# Editing a nanobody against a Mucilaginibacter LiaF-like protein

The target was the cell wall-active antibiotics response LiaF-like C-terminal domain-containing protein from Mucilaginibacter.

Target sequence: MINTAIPFAANPTDSIDSNTVFGEVRKIIISKDFKGGKINNVFGKTELDFTNADIHGLAVLDISETFGETIIIVPEDWRVETDQTLIMATYEDNRQAGAQNINHNKVLIITGCSIFASIKVVRRQY

Starting nanobody, numbered sequentially along the chain: QVQLQESGGGLVQAGGSLRLSCAASGTISSSDVMGWYRQAPGKEREFVATILSSGRTLYADSVKGRFTISRDNAKNTVYLQMNSLKPEDTAVYYCAVVSLGADNYPPSYLYWGQGTQVTVSS

Backbone model:
């Protein structure tokens, strides 16, 4: 962590770096200024729960997934966009069509590559 | 480790156009996500536009159809073409870069520029 990480309050809990090979990983993210991260999932299941997290602007989550399943649980007002390369893979966002109250200052971008895998975005209500 | 320099701001009459530029230097990649935010006096900083590594663009509803973001990867520069400007567009415009980092660095970083003032008179 040289010079560039310190000025933006480089809190380790504001980012994730998860590697899963065979198994299930569940992470509950409580950061109120989530910055993004990297997920590598091979033959596994990963669940990321952002229900009590927050974003101020933009966060990028880079997911590399092969023969796996990733579930991303977000607050209902987050704008979630995908830039994933999908190879025999699926991306689903269960947000209702015409949903209101999307906060354009809370943007989560999902990038990376999924191969024979799935990513599901689930909106959890309180 | 990333430096951002905005330019192109200024004073313009309503209905006019401006083009903002943001040059990034230091440790930066063509796959990093670049974008623009703005902050009017007394308001929170708000999202304006971003361009993804795939070239796909995203806009805030208030600027869609009027603003165009583009990127020159050879120069690590992002541009914001602002047309049909309104007094409501008056703000300091900030360039932002989300760096995904290398395998041996934290997963991502958000960097901000110093800002450039855009003032739209009626």
């Amino acid at each position: 962590m040289i010079n560039t990480a310190i000025p933006f309050a480089a809190n380790p809990t504001d980012s994730i770096d998860s590697n899963t090979v065979f198994g299930e990983v569940r992470k509950i993210i409580i950061s109120k200024d989530f910055k993004g991260g990297k997920i590598n999932n091979v033959f596994g299941k990963t669940e990321l729960d952002f229900t009590n997290a927050d974003i101020h602007g933009l966060a990028v989550l880079d997911i590399s997934e092969t023969f796996g399943e990733t579930i991303i649980i977000v607050p209902e007002d987050w704008r979630v966009e995908t830039d994933q390369t999908l190879i025999m893979a699926t991306y689903e966002d269960n947000r209702q069509a015409g949903a209101q109250n999307i906060n354009h200052n809370k943007v989560l971008i999902i990038t990376g590559c999924s191969i024979f895998a799935s990513i599901k975005v689930v909106r959890r209500q309180y | 480790q990333v430096q951002l320099q905005e330019s192109g701001g200024g004073l313009v009459q309503a209905g006019g156009s401006l083009r903002l530029s943001c040059a990034a230097s230091g440790t930066i990649s063509s796959s990093d996500v670049m974008g623009w935010y703005r902050q009017a006096p007394g308001k929170e900083r708000e999202f304006v536009a971003t361009i993804l590594s795939s070239g796909r663009t995203l806009y805030a509803d208030s600027v869609k159809g009027r603003f165009t973001i583009s990127r020159d990867n050879a120069k690590n520069t992002v541009y914001l073409q602002m047309n049909s400007l309104k007094p409501e567009d008056t703000a300091v415009y900030y360039c932002a870069v989300v760096s995904l980092g290398a395998d041996n660095y934290p997963p991502s970083y958000l960097y901000w520029g110093q800002g450039t003032q855009v003032t739209v008179s009626s």

Every structure described here, and every gain, loss or tie, was a computational estimate rather than a measurement.

## 1. L52F+P106F

The mutant L52F+P106F ranked lower than its parent, the starting nanobody. In CDR2, L52 had rested against the target's D83 and I109, while P106 in CDR3 had no lasting partner. With both phenylalanines present, the complex could not be modelled reliably, and this mutant alone did not show which ring was responsible.

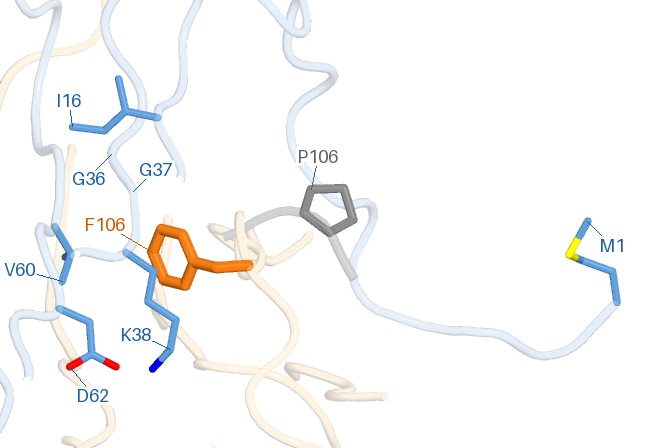
P106F near target G37, K38 and V60, with the old side chain gray, the new one orange and target residues blue. These views use one predicted model apiece and draw its polar contacts as dashes; the text follows the consensus of the predictions, so the two can differ.

## 2. L52F

On its own, L52F also ranked lower, so the CDR2 edit was enough to do harm. No dependable binding mode emerged. The space that leucine occupied beside target D83 and I109 may have been poorly shaped for a broad, rigid ring.

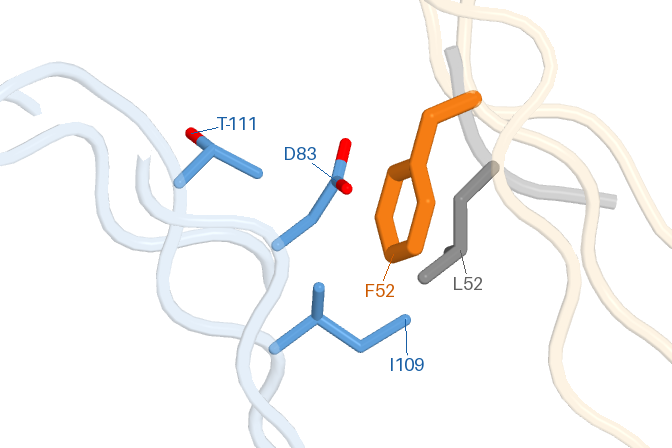
L52F beside target D83, I109 and T111.

## 3. L58H+P107Y

Combining L58H in CDR2 with P107Y in CDR3 lowered the ranking. The binder's L58 had lain against target E81, and its P107 against target S15 and G37. One edit introduced polarity and the other traded a compact, backbone-restraining residue for a large aromatic, but the model was too uncertain to show what either did.

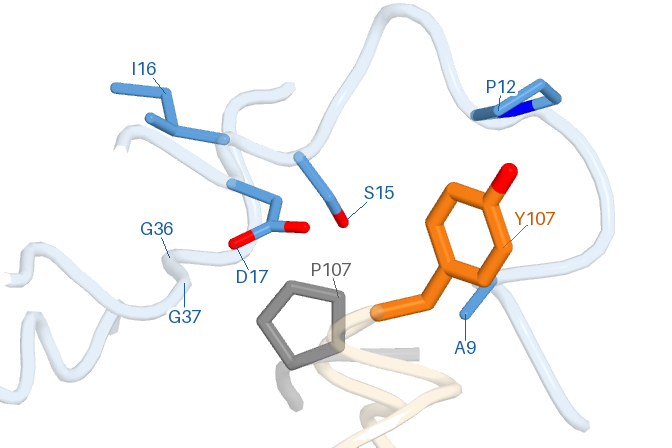
P107Y among target S15, I16, G36 and G37.

## 4. L52I

L52I ranked below the parent. Isoleucine has leucine's volume and hydrophobicity but branches closer to the backbone, which suggested that the contact with target D83 and I109 depended on shape. The mutant's placement was too doubtful to confirm this.

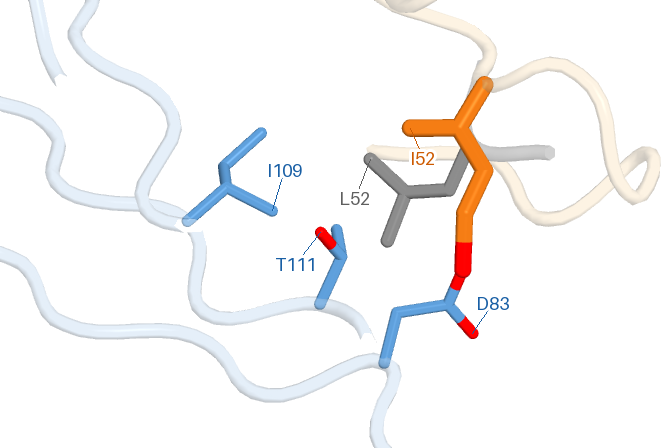
L52I with target D83, I109 and T111.

## 5. S54P

The ranking fell with S54P in CDR2. Serine had hydrogen-bonded to target D83 through both its backbone and its side chain. Proline has neither an amide hydrogen nor a hydroxyl to offer a carboxylate, a plausible reason for the drop, although the mutant gave no trustworthy structure.

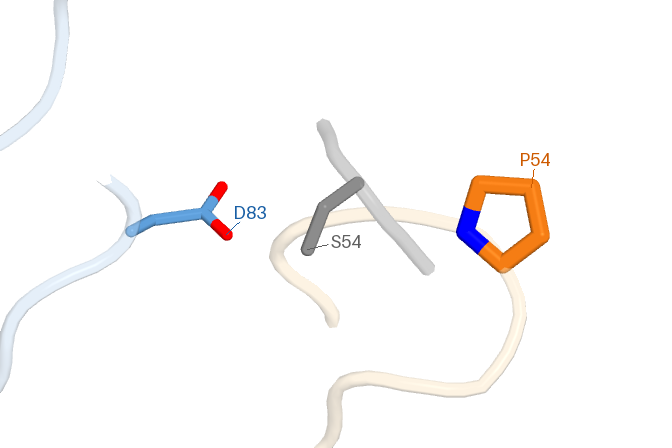
S54P laid onto the parent's pose, next to target D83.

## 6. L110F

L110F, in CDR3, ranked about level with the parent and was not kept. Leucine had only grazed target F8, K35 and L58. Phenylalanine settled against the latter two, and the backbone of binder G101 gained a hydrogen bond to target K38, yet these added contacts brought no clear advantage.

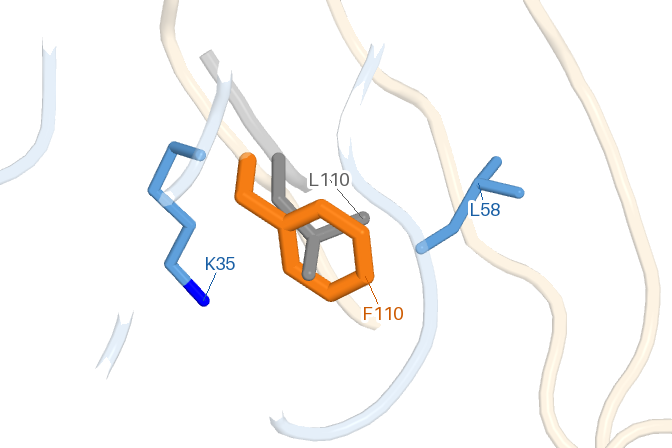
L110F beside target K35 and L58.

## 7. L58K

With L58K, the binder ranked lower. A lysine might have been expected to pair with target E81, which the leucine had touched, but no reliable arrangement was found. Leucine's branched, nonpolar surface may have mattered more here than a complementary charge.

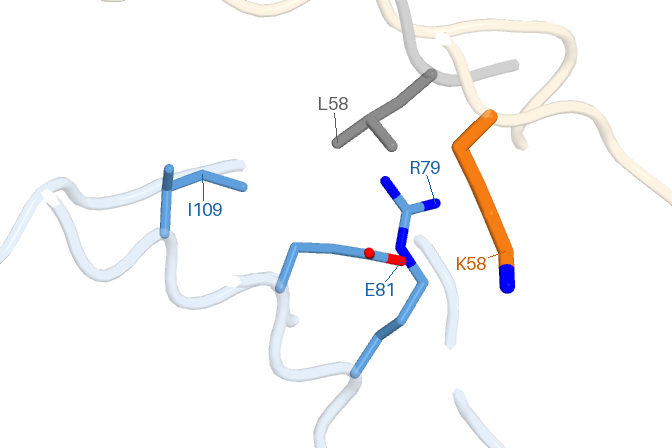
Binder edit L58K near target R79, E81 and I109.

## 8. L100Y

The CDR3 edit L100Y ranked lower than the parent. Leucine had made a hydrophobic contact with V60, on a target strand. Tyrosine is larger and polar at its tip, and perhaps suited that surface less well, but its contacts could not be established.

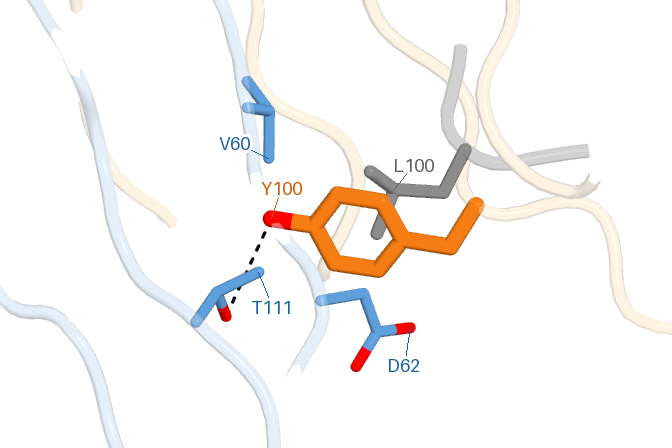
L100Y near target V60, D62 and T111.

## 9. R56K+S108I

R56K+S108I ranked higher and became the parent. In CDR2, arginine's hydrogen bond to the backbone of target T82 gave way to a salt bridge between lysine and target E81. In CDR3, S108 had hydrogen-bonded to the backbone of target K35. Isoleucine instead lay across target A10, K35, G36 and G37 and formed a main-chain hydrogen bond with A10. Glycines leave exposed backbone that a nonpolar side chain can cover.

The backbones of binder S53, G101 and L110 also gained hydrogen bonds to target D83, K38 and F8, respectively. Either edit, or both, could have driven the improvement.

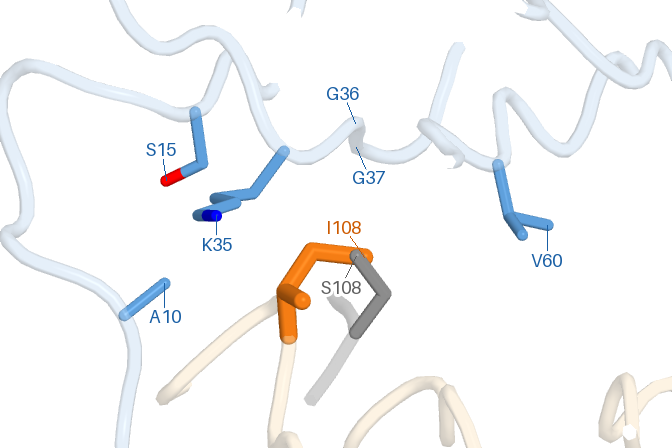
S108I among target A10, K35, G36 and G37.

## 10. D103S+P106E

The ranking rose with D103S+P106E, and both CDR3 edits were carried forward. In the parent, D103 only brushed target K38 and P106 had no stable contact. Both replacements hydrogen-bonded to K38 through their backbones, as did binder L100. Binder N104 gained bonds to target N40 and S64, while G101 lost its bond to K38 and P107 left target S15.

The new glutamate formed no salt bridge, so the benefit probably came from a rearranged loop presenting its main chain to the target's lysine.

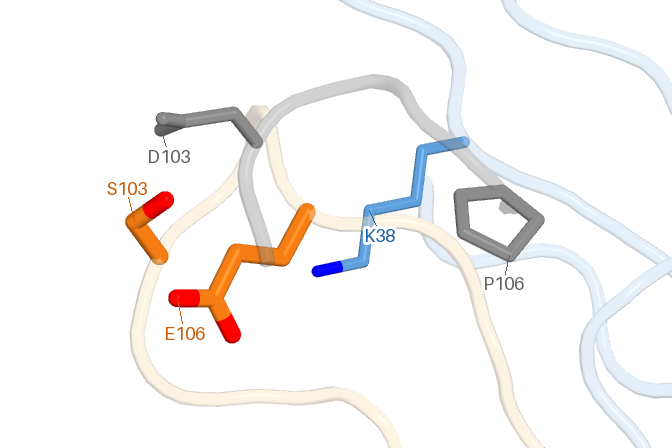
D103S+P106E around target K38, with the old binder laid onto the new pose.

## 11. L58G

L58G ranked far lower than the new parent. This binder leucine had been covering target E81 and I109, and without it the complex had no well-defined arrangement. Glycine removes the side chain and loosens the backbone. Together with the lysine result, the loss suggested a need for nonpolar bulk here.

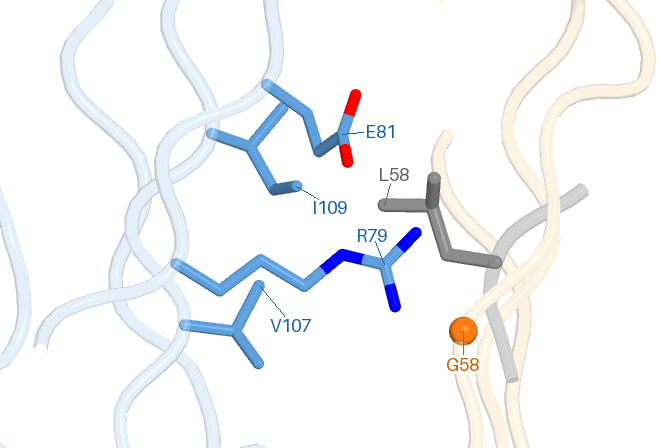
Binder edit L58G facing target R79, E81, V107 and I109.

## 12. S31R

S31R, in CDR1, ranked higher and was retained. Serine had made no persistent contact, whereas arginine reached target D62 and formed a salt bridge. Elsewhere, binder S54 regained a backbone hydrogen bond to target D83, and binder Q114 lost contact with target N3. The gain belonged to this single edit, most likely through the new charge pair.

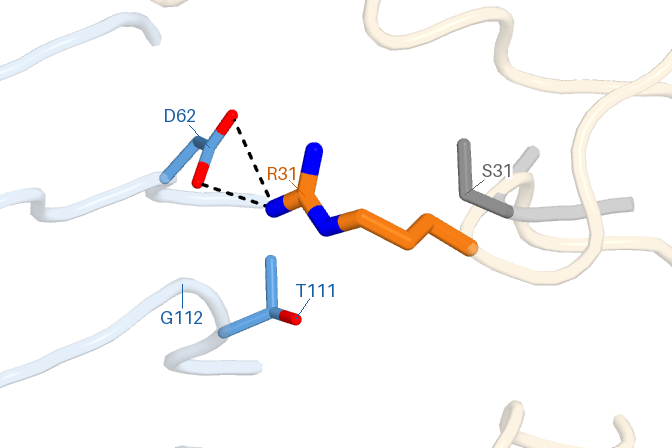
S31R with target D62, T111 and G112.

## 13. S53N+L100Y

The mutant S53N+L100Y ranked far below the parent. In CDR2, S53 had held target D83 through backbone and side-chain hydrogen bonds, but asparagine scarcely met it. Y100 kept the backbone bond to target K38 and leaned on K38, V60 and D62. Nearby, however, binder N104 lost its bonds to target N40 and S64, and binder Y105 left target N19. L100Y had already hurt an earlier parent, so both edits may have contributed.

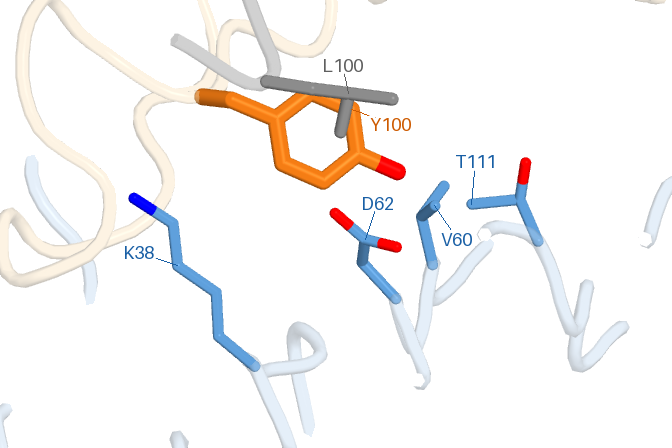
L100Y among target K38, V60, D62 and T111.

## 14. S54Y+Y111H

A lower ranking followed S54Y+Y111H. Tyrosine at 54 exchanged serine's hydrogen bonds to target D83 for simple contact, and bonded to the backbone of target T82 instead. In CDR3, H111 still touched target A5, as tyrosine had, but binder Y105 lost target N19. The missing D83 bonds offered an explanation consistent with S54P, though neither edit was tested alone.

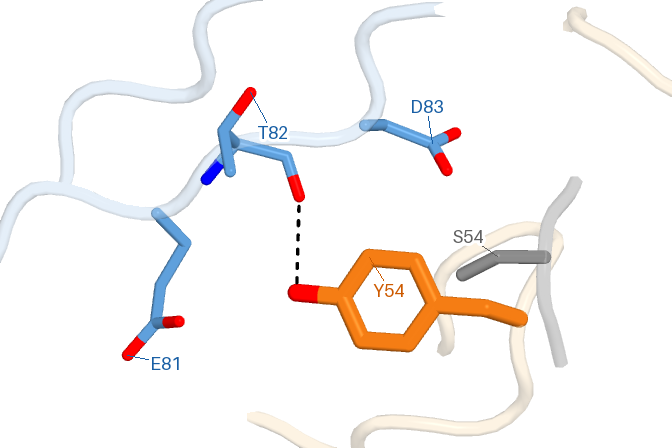
S54Y beside target E81, T82 and D83.

## 15. S54P+L58Y

S54P+L58Y ranked lower than the parent. Proline gave up the hydrogen bonds to target D83 and found no regular partner. Tyrosine at 58 lay against target R79 and E81, as leucine had, but the salt bridge from binder K56 to E81 disappeared. CDR2 thus lost polar links to both acids, which probably accounted for the decline.

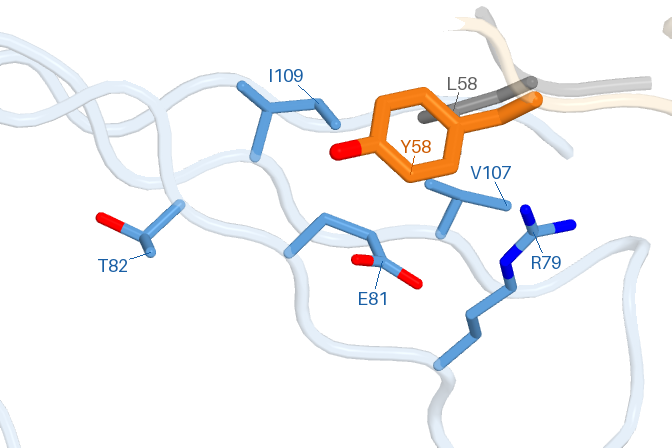
Binder edit L58Y near target R79, E81 and I109.

## 16. L52Y+L110K

The ranking dropped sharply with L52Y+L110K. Y52 retained leucine's neighbours, target D83 and I109. L110 had paired its backbone with that of target I6 and rested on F8, whereas lysine bonded to the backbone of target H56 and L58. Binder S53 and N104 also lost hydrogen bonds. A charged side chain may have drawn CDR3 off the target's hydrophobic N-terminal segment, but the earlier losses at position 52 made the tyrosine suspect too.

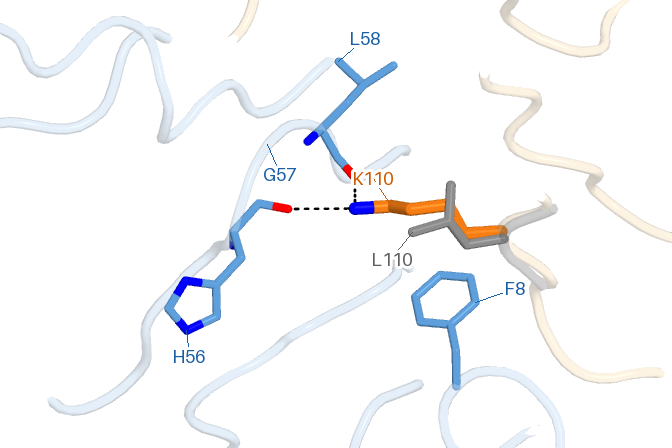
L110K with target F8, H56, G57 and L58, the old binder laid onto the new pose.

## 17. V33I

V33I ranked higher, and this CDR1 mutant became the parent. Valine had only skimmed the target's L58, while isoleucine, one carbon larger, sat against target V60 and apparently filled that hydrophobic space better. Binder V98 lost its own contact with V60, and binder L58 regained target I109. In the framework, L4 and D61 added hydrogen bonds to target N3 and H104, respectively.

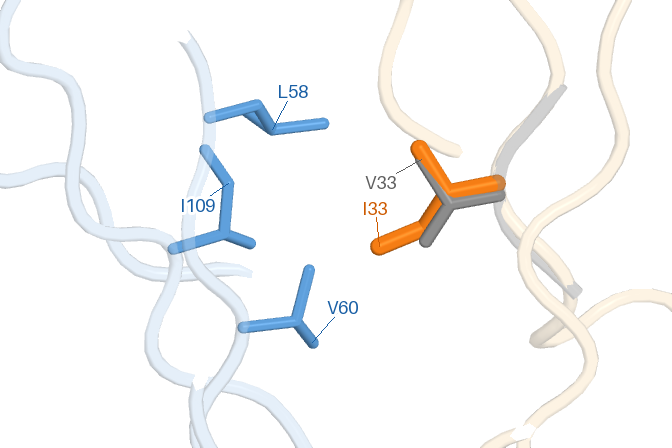
V33I beside target L58, V60 and I109.

## 18. R31M+S53D

R31M+S53D ranked far lower. Uncharged methionine lost arginine's salt bridge to target D62 and engaged nothing consistently. Aspartate at 53 lost serine's hydrogen bonds and hardly touched target D83, plausibly because the like charges repelled. Framework F47 also slipped off the target's L58. The costs of the two edits could not be separated.

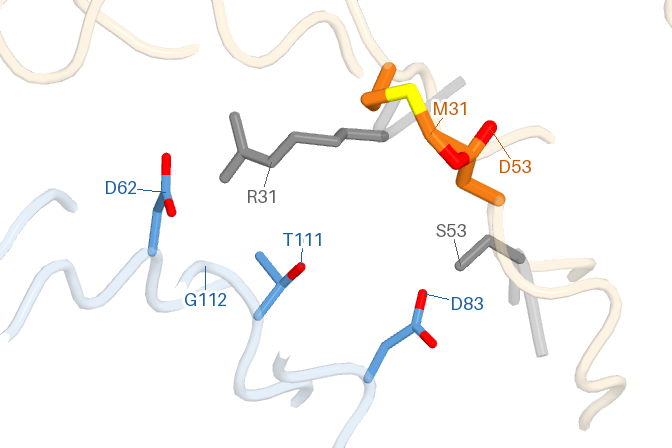
R31M+S53D with target D62, D83, T111 and G112.

## The final design and what the predictions favored

The best design was mutant 17, carrying S31R+V33I+R56K+D103S+P106E+S108I. It ranked far higher than the starting nanobody, and its interface was predicted with confidence.

Final sequence: QVQLQESGGGLVQAGGSLRLSCAASGTISSRDIMGWYRQAPGKEREFVATILSSGKTLYADSVKGRFTISRDNAKNTVYLQMNSLKPEDTAVYYCAVVSLGASNYEPIYLYWGQGTQVTVSS

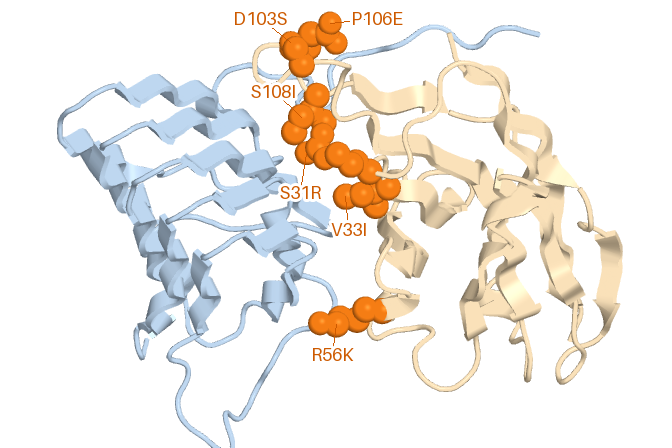
The final complex, with the target pale blue, the binder pale orange and side chains that differ from the start as orange spheres.

The predictions favored a binder that answered the target's acidic residues individually: arginine at 31 for D62, lysine at 56 for E81, and small hydrogen-bonding serines at 53 and 54 for D83. Beside these they favored aliphatic side chains of particular shapes, with isoleucine at 33 on target V60 and leucines at 52 and 58 around target I109.

In CDR3, the preferred model had I108 covering target F8, G37, K38 and V60, and the backbones of I108 and L110 pairing with the target's N-terminal segment. The backbones of binder L100, S103 and E106 held target K38, while binder N104 bonded to target N40 and S64. Support for the new residues at 56, 103, 106 and 108 came only from paired edits.

The predictions disfavored replacing the binder's leucine at 52 or 58, even with isoleucine at 52, as well as proline at 54 and tyrosine at 100. Paired edits also argued against larger or acidic replacements for the two serines, removing the charge at 31 and adding one at 110.